Side-chain preferences of a minibinder against PyrR

The site on the bifunctional protein PyrR from an unclassified Lactobacillus posed a problem of mixed chemistry. Its largely helical surface ran from a basic cluster, across a hydrophobic patch, to a mostly acidic edge. A binder had to cover nonpolar side chains while accommodating charges of both signs close by.

Target sequence: MVKKIINSITLKRSITRIAVEIIEENNNYKNNLIFVGIEEAGNEIAKRLAGAINDLEDVTIPVLTLDEIIKQNVDVKEKIVILITKVVSKGWLVEQAINKILSLGKPKAIQLAVLIDRGHRELPIGANYIGKNVPTSKSEFVEVHLNELDGEDAVYLK

Starting sequence of the 91-residue minibinder: PSEEEVFEELMEALKKAIEEANEFIESLENDPDEIKEVIYIIKFMGEVLVRRARRKAEKNPSFKNLVSRVKEKAEEFVKEMLEKVEEKVSQ

Co-folded model of the target and the binder:
């Protein structure tokens, strides 16, 4: 059975709240933030977050894909790198992203923003910013749709 | 830019905040977590507008009235939006 658990306005509201939380947590370092999308959806969410922050604070935050930050060999020293992904569950994709960032140097911090936290963690990794906790059984899947990729903003539980 | 031009720029940002806040309020369904989320966003929208005004005044000491004018508008915004939240959740 497919169930829509987040509609477009709730998704927009969650992204706005996460943007606010990022600003509040990092208020003294707004010019040192770098947003990095872990995967294609994470990149689109990162762009939306950066746009929301620009609308609120008139601050421009660089948005890079994980591949781009590595290929450009970006200097992460004294930066706060915020990794963004659509769903976190076991945590291995995030662990891999953290290792790639650390290959560039030692940032001031690495933070994690996710739209959906499914639970089922196999690593001691927490997200700093969470859209919604959706604890699922192992047979349930969360499918995030973004207008840029899927033609609609919605989250489904399948 | 003059003090009045900067004030108008910040009022355009406020206009956007009003539109978004109304949209979020209309979407409320009496979930306590959603209500807290909307209240948090509304209060921050007011606070950040004042922070932006302060940064502009720090760079332009001749802007003697900017912060107080913006603070008045931001406080009015927060009060009005929180009243709408109360009305929506009491339906």
């Amino acid at each position: 059975m497919v169930k829509k658990i987040i509609n477009s306005i709730t998704l927009k509201r969650s992204i706005t709240r996460i943007a606010v939380e990022i600003i509040e947590e990092n208020n003294n370092y707004k010019n040192n933030l770098i947003f990095v999308g872990i995967e294609e959806a994470g990149n689109e969410i990162a762009k939306r977050l950066a746009g929301a922050i620009n609308d609120l604070e008139d601050v421009t935050i660089p948005v890079l894909t994980l591949d781009e930050i590595i290929k450009q060999n970006v200097d992460v020293k004294e930066k706060i790198v915020i990794l963004i992904t659509k769903v976190v569950s076991k945590g291995w994709l995030v662990e891999q992203a953290i290792n790639k960032i650390l290959s560039l140097g030692k940032p001031k911090a690495i933070q994690l923003a996710v739209l959906i936290d499914r639970g089922h963690r196999e690593l001691p990794i927490g997200a700093n910013y969470i859209g919604k906790n959706v604890p699922t059984s192992k047979s349930e899947f969360v499918e995030v749709h973004l207008n840029e990729l899927d033609g609609e903003d919605a989250v489904y539980l399948k | 830019p003059s003090e009045e031009e900067v004030f108008e720029e910040l009022m355009e940002a406020l206009k956007k905040a009003i539109e978004e806040a109304n949209e979020f309020i209309e979407s409320l369904e009496n979930d306590p977590d959603e209500i807290k989320e909307v209240i948090y966003i509304i209060k921050f929208m007011g606070e950040v507008l004042v922070r932006r005004a302060r940064r502009k005044a720090e760079k332009n000491p001749s802007f003697k009235n900017l912060v107080s004018r913006v603070k008045e508008k931001a406080e009015e915004f927060v009060k009005e939006m929180l009243e709408k939240v109360e009305e929506k959740v009491s339906q």

No experimental measurements were used, and all structures and binding effects were computational predictions. In the starting design, the first lead, binder helix 1 and the beginning of helix 2 presented glutamates to target Lys12, Arg13 and Arg17. The rest of helix 2 crossed target Val20, Ile23 and Leu56 and brought arginines up to target Glu24 and Glu57. Each variant was built on the current lead.

With phenylalanine in place of Glu20, valine in place of Glu37 and glutamine in place of Glu47, the binder's affinity was predicted to fall sharply. On helix 1, position 20 traded its salt bridge with target Lys12 for contact with Leu56. On helix 2, Val37 still lay against target Arg13 and Arg17 but could pair with neither charge, while Gln47 relieved a like-charge approach to target Glu24. Poorer compensation of the arginines may have contributed, although the mutations were not separated. The starting design was retained.

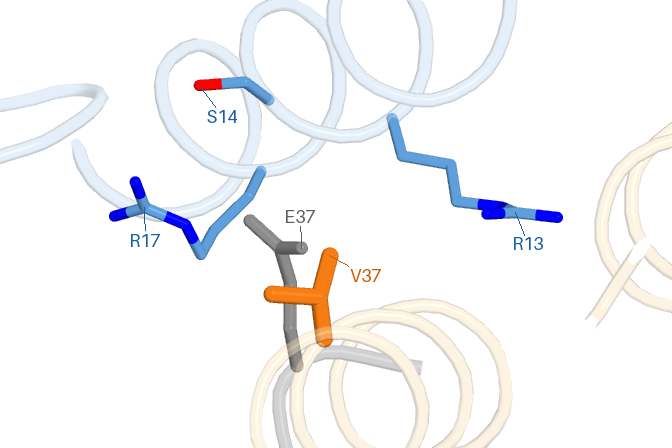
Valine in place of binder Glu37 near target Arg13, Ser14 and Arg17, with the old side chain gray, the new one orange and target residues blue. In every panel, a dashed line is a polar contact in that particular model; the text goes by what most predictions agree on, which may be fewer bonds.

In comparison to the current lead, the binder carrying aspartate in place of Glu20 and isoleucine in place of Val48 showed a gain in predicted affinity. The shorter acid kept the salt bridge to target Lys12, and Ile48, on helix 2, met target Leu56 and Glu57 as valine had. Its extra carbon may have filled that space better, but the unchanged partners left the cause uncertain. Both mutations were carried forward.

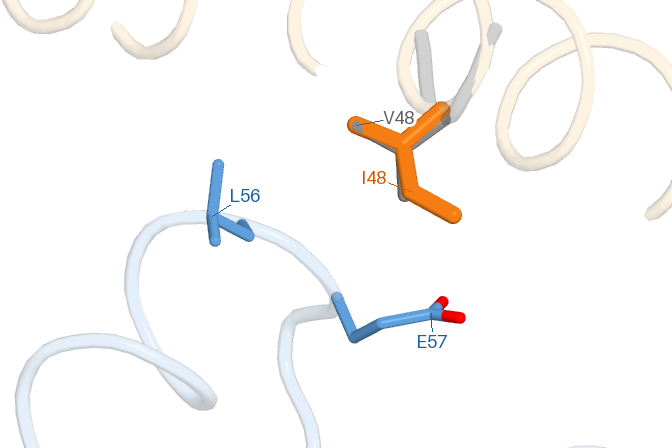
Isoleucine in place of binder Val48, beside target Leu56 and Glu57.

The variant with aspartate in place of Glu19, phenylalanine in place of Tyr40 and glycine in place of Phe44 was modelled as a better binder than the current lead. Position 19 made no lasting contact. On helix 2, Phe40 kept the tyrosine's contacts with target Arg17, Val20 and Glu21 and added Glu24. Gly44 gave up most of the old ring's packing, but binder Ile48 now reached target Val20 and Ile23, and binder Ile41 reached target Arg13. Removing a bulky ring may have let its neighbors settle closer, though no single mutation could be credited. All three entered the lead.

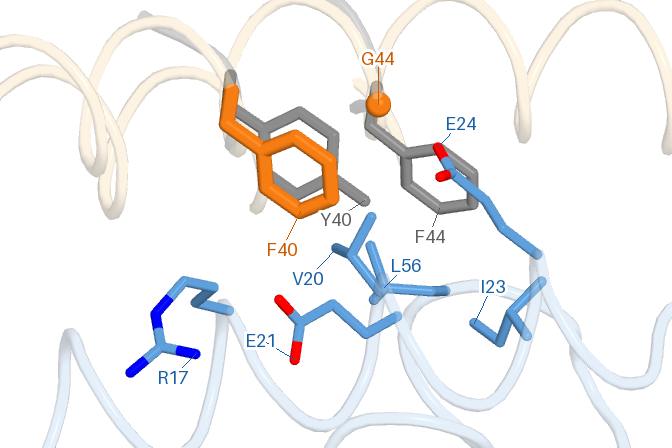
Phenylalanine in place of binder Tyr40 and glycine in place of Phe44, with target Arg17, Val20, Glu21, Ile23, Glu24 and Leu56.

With lysine in place of each of Glu9, Glu72 and Glu83, affinity was expected to stay about the same. Lys9, on helix 1, turned a like-charge approach to target Asp58 into a salt bridge, while both helix 3 positions stayed clear of the target. Exposed ion pairs often yield little because water competes for them, which may have applied here. The lead was unchanged.

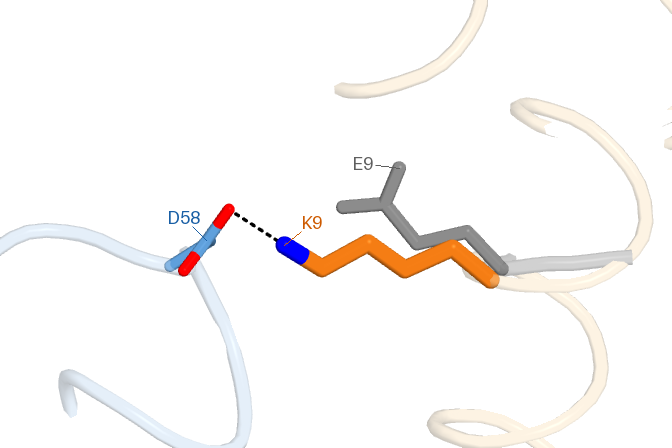
Lysine in place of binder Glu9, near target Asp58.

Relative to the current lead, the binder carrying aspartate in place of both Glu34 and Glu75 showed essentially no change in computed affinity and was not adopted. Asp34, early in helix 2, preserved the packing and salt bridge with target Arg13, suggesting that either length of acid sufficed. Position 75 lay outside the interface.

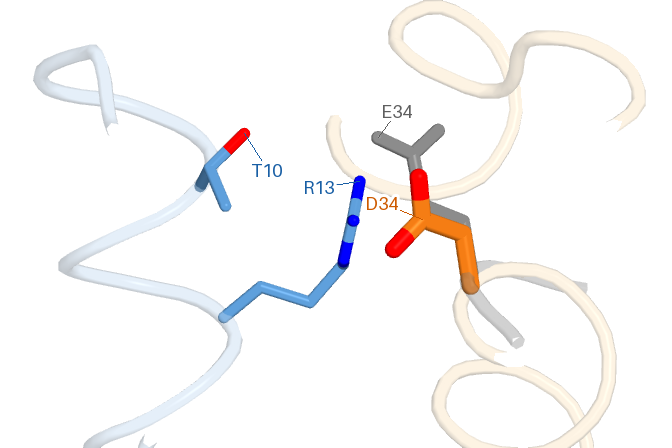
Aspartate in place of binder Glu34, with target Thr10 and Arg13.

The variant with alanine in place of Ser27, lysine in place of Glu58 and proline in place of Val67 was predicted to bind about as well as the current lead. Ala27, on helix 1, still rested against target Ile9 but lacked the hydroxyl that had bonded to Arg13, so that hydrogen bond appeared dispensable. Binder positions 58 and 67 did not engage the target. None of the mutations was kept.

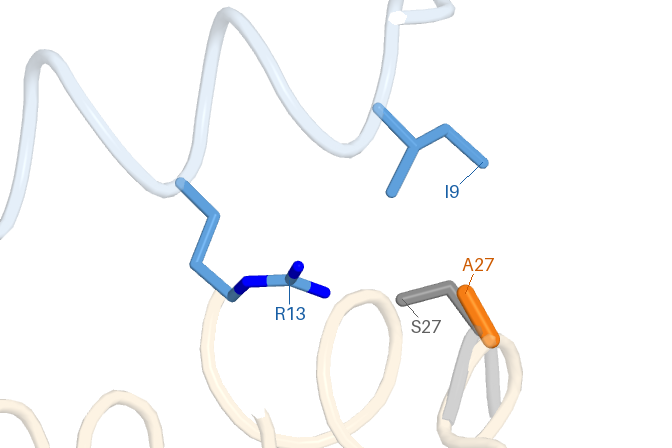
Alanine in place of binder Ser27, beside target Ile9 and Arg13.

With lysine in place of Glu9, leucine in place of Asp20 and lysine in place of Glu58, modelled affinity held roughly level, and the lead stood. Binder Lys9 again paired with target Asp58, whereas Leu20 lost the bridge to target Lys12 and only grazed it and Thr16. Binder Lys58 found no partner. Binder Glu23, already paired with target Lys12, now also packed against it, perhaps making a second acid unnecessary.

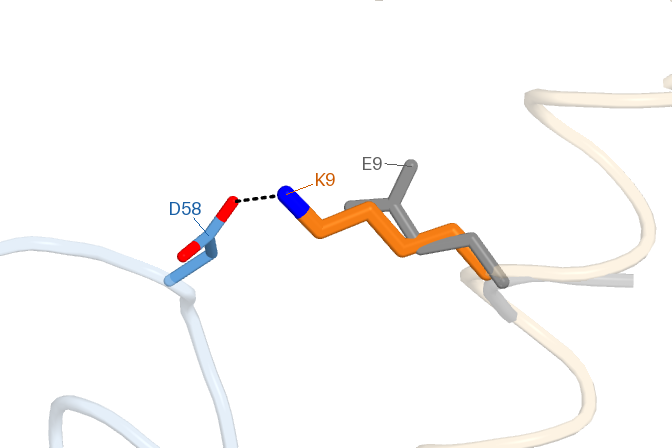
Lysine in place of binder Glu9, shown with target Asp58.

Compared with the current lead, the binder carrying leucine in place of Asp20, aspartate in place of Glu34 and alanine in place of Glu47 showed no clear change in predicted affinity. Salt bridges from binder positions 20 and 16 to target Lys12 and Asp55, respectively, disappeared. However, Asp34 held on to target Arg13, Ala47 removed an acid near target Glu24, and binder Glu37 gained a hydrogen bond to target Ser14. These effects were presumably small or offsetting, and the variant was set aside.

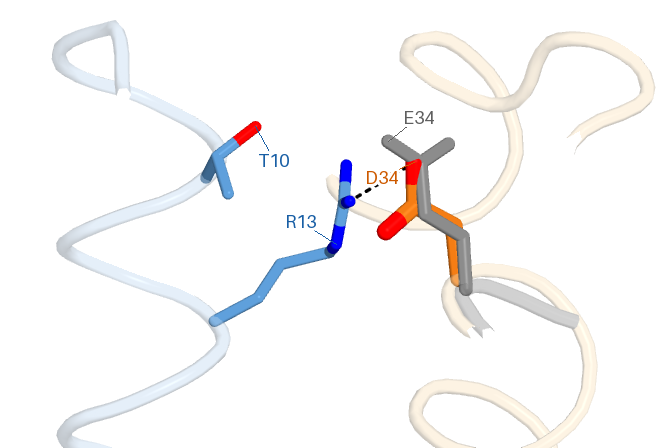
Aspartate in place of binder Glu34, near target Thr10 and Arg13.

The variant with leucine in place of Phe24, histidine in place of Glu37 and asparagine in place of Gly44 was computed to be a worse binder than the current lead and was dropped. Leu24, on helix 1, kept the ring's target partners, Lys12, Arg13 and Thr16, and Asn44 met target Val20. His37 lost both arginine salt bridges and touched only target Arg17. Binder Asp20 also lost its bridge to target Lys12, and binder Glu23 and Ser27 parted from target Ile9. Weaker pairing with the basic cluster was a plausible cause.

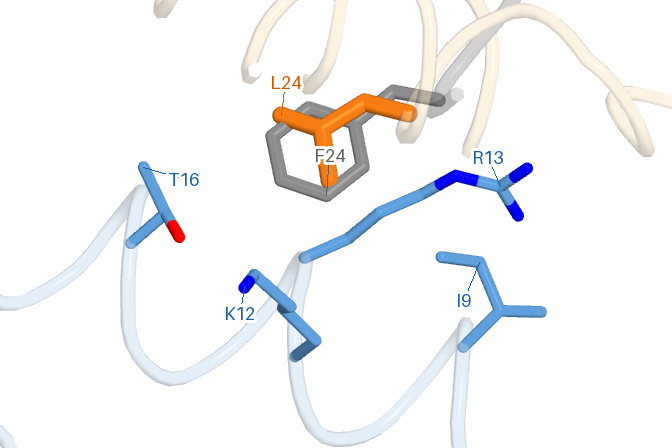
Leucine in place of binder Phe24, among target Ile9, Lys12, Arg13 and Thr16.

With aspartate in place of Phe40, histidine in place of Arg51 and tyrosine in place of Arg52, affinity was predicted to decrease greatly. Asp40 lost all of the ring's packing, as might be expected of a short acid facing target Val20, Glu21 and Glu24. Further along helix 2, His51 no longer reached target Asn27, and Tyr52 lay against target Glu57 and Asp58 without the hydrogen bond to the Leu56 backbone. Any of these losses could have mattered, and the lead was retained.

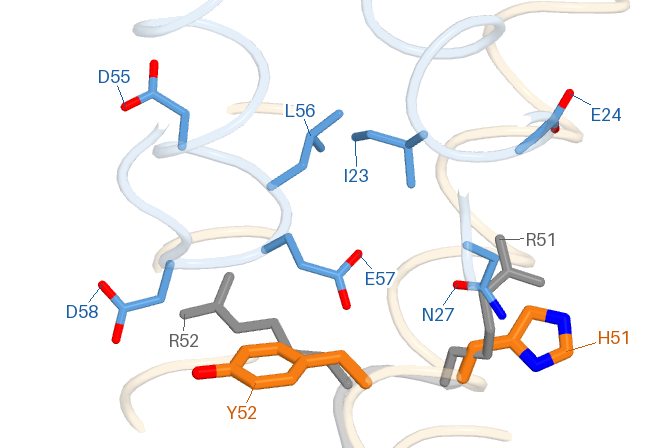
Histidine in place of binder Arg51 and tyrosine in place of Arg52, with target residues including Asn27, Leu56, Glu57 and Asp58.

Against the current lead, the binder carrying lysine in place of Glu9 and aspartate in place of Glu75 showed about the same expected affinity and was not taken forward. The bridge from Lys9 to target Asp58 formed once more. With Asp75 away from the interface on helix 3, this strengthened the inference that the bridge added little.

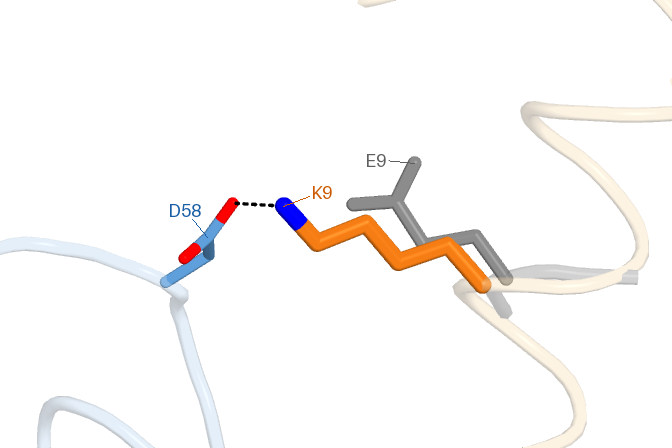
Lysine in place of binder Glu9, alongside target Asp58.

The variant with aspartate in place of Glu5 and arginine in place of Ile18 was modelled as roughly the equal of the current lead, which stayed in place. Neither helix 1 position contacted the target consistently before or after mutation, which probably explained the lack of effect.

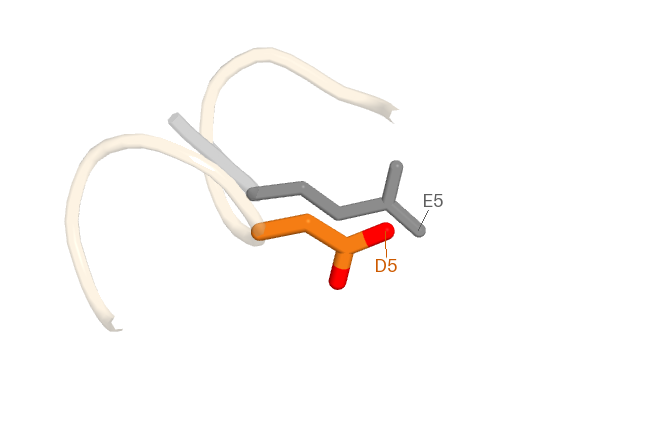
Aspartate in place of binder Glu5, with no target residue near enough to be drawn.

With methionine in place of Ile18, lysine in place of Phe40 and arginine in place of Met45, affinity was expected to decrease. Lys40 formed a salt bridge with target Glu24 but lost contact with Val20. Arg45, on helix 2, set a charged side chain against target Leu56, and Met18 remained off the interface. The new ion pair apparently did not make up for poorer nonpolar cover of the hydrophobic patch, and the variant was discarded.

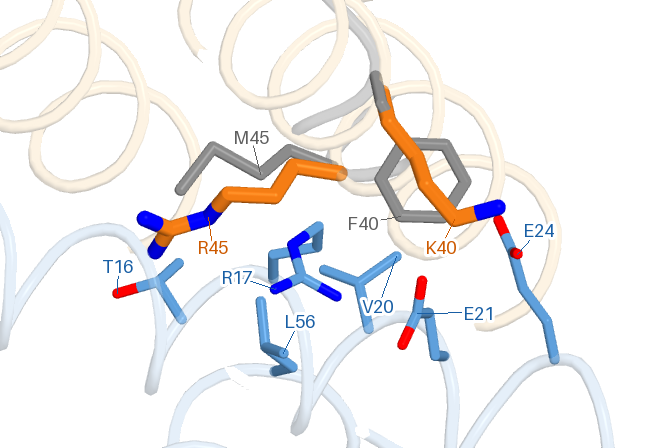
Lysine in place of binder Phe40 and arginine in place of Met45, with target residues including Val20, Glu24 and Leu56.

In comparison to the current lead, the binder carrying leucine in place of Phe24, lysine in place of Glu34 and methionine in place of Ile48 showed a large loss of predicted affinity. Lys34 put a positive charge beside target Arg13, where a salt bridge had been. Leu24 this time lost target Lys12 and Thr16, whereas Met48 kept all the isoleucine's partners. Repulsion and thinner packing at the basic cluster were likely contributors, though neither was isolated. The lead did not change.

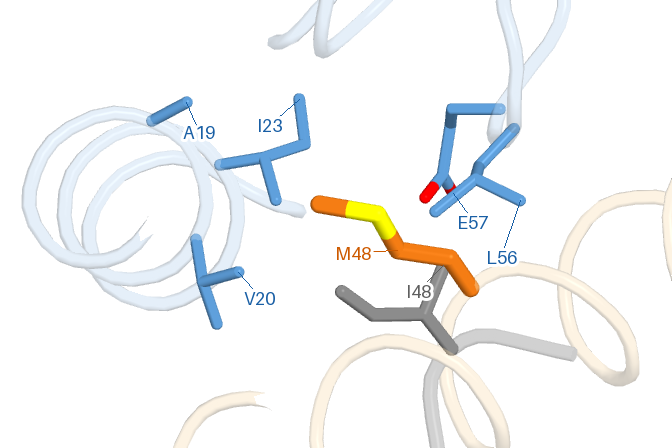
Methionine in place of binder Ile48, among target Ala19, Val20, Ile23, Leu56 and Glu57.

The variant with alanine in place of Glu47, methionine in place of Arg51 and tyrosine in place of Arg55 was predicted to be about as good a binder as the current lead and was not adopted. Met51 lay against target Asn27 and Glu57 without the former hydrogen bond, and Tyr55 gave up the salt bridge to Glu57. Like-charge approaches to target Glu24 and Lys30 also vanished, possibly balancing those losses.

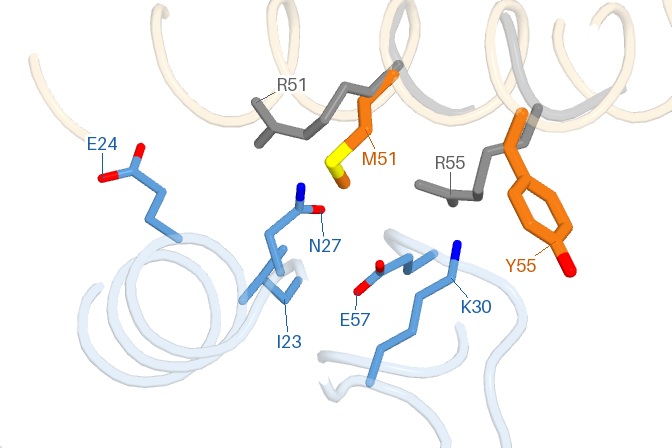
Methionine in place of binder Arg51 and tyrosine in place of Arg55, with target residues including Asn27, Lys30 and Glu57.

The best design overall was the third variant, which differed from the start by Asp19, Asp20, Phe40, Gly44 and Ile48. It was predicted to bind better than the starting design, and its interface was modelled with confidence.

Final sequence: PSEEEVFEELMEALKKAIDDANEFIESLENDPDEIKEVIFIIKGMGEILVRRARRKAEKNPSFKNLVSRVKEKAEEFVKEMLEKVEEKVSQ

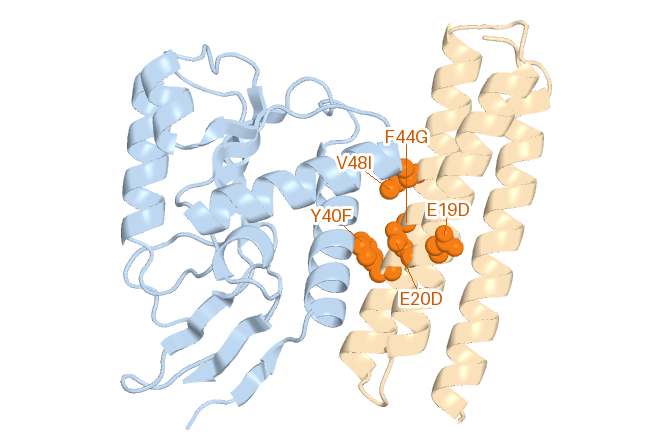
The final complex, with the target pale blue, the binder pale orange and side chains that differ from the start shown as orange spheres.

Because every variant combined mutations, the preferences of single positions remained inferences. At the basic cluster, the predictions favored acids at binder positions 34 and 37 facing target Arg13 and Arg17, with either aspartate or glutamate at 34 and binder Phe24 and Ile41 packed alongside. Over the hydrophobic patch, they favored a nonpolar binder face of Phe40, Met45 and Ile48 around a small Gly44. Binder positions 9, 20, 27, 47, 51 and 55 each tolerated change in at least one combination, and an added peripheral salt bridge brought no evident gain. The predictions argued against combinations that removed or reversed the acids facing the target arginines, shrank binder Phe24, or put charged side chains on the hydrophobic patch.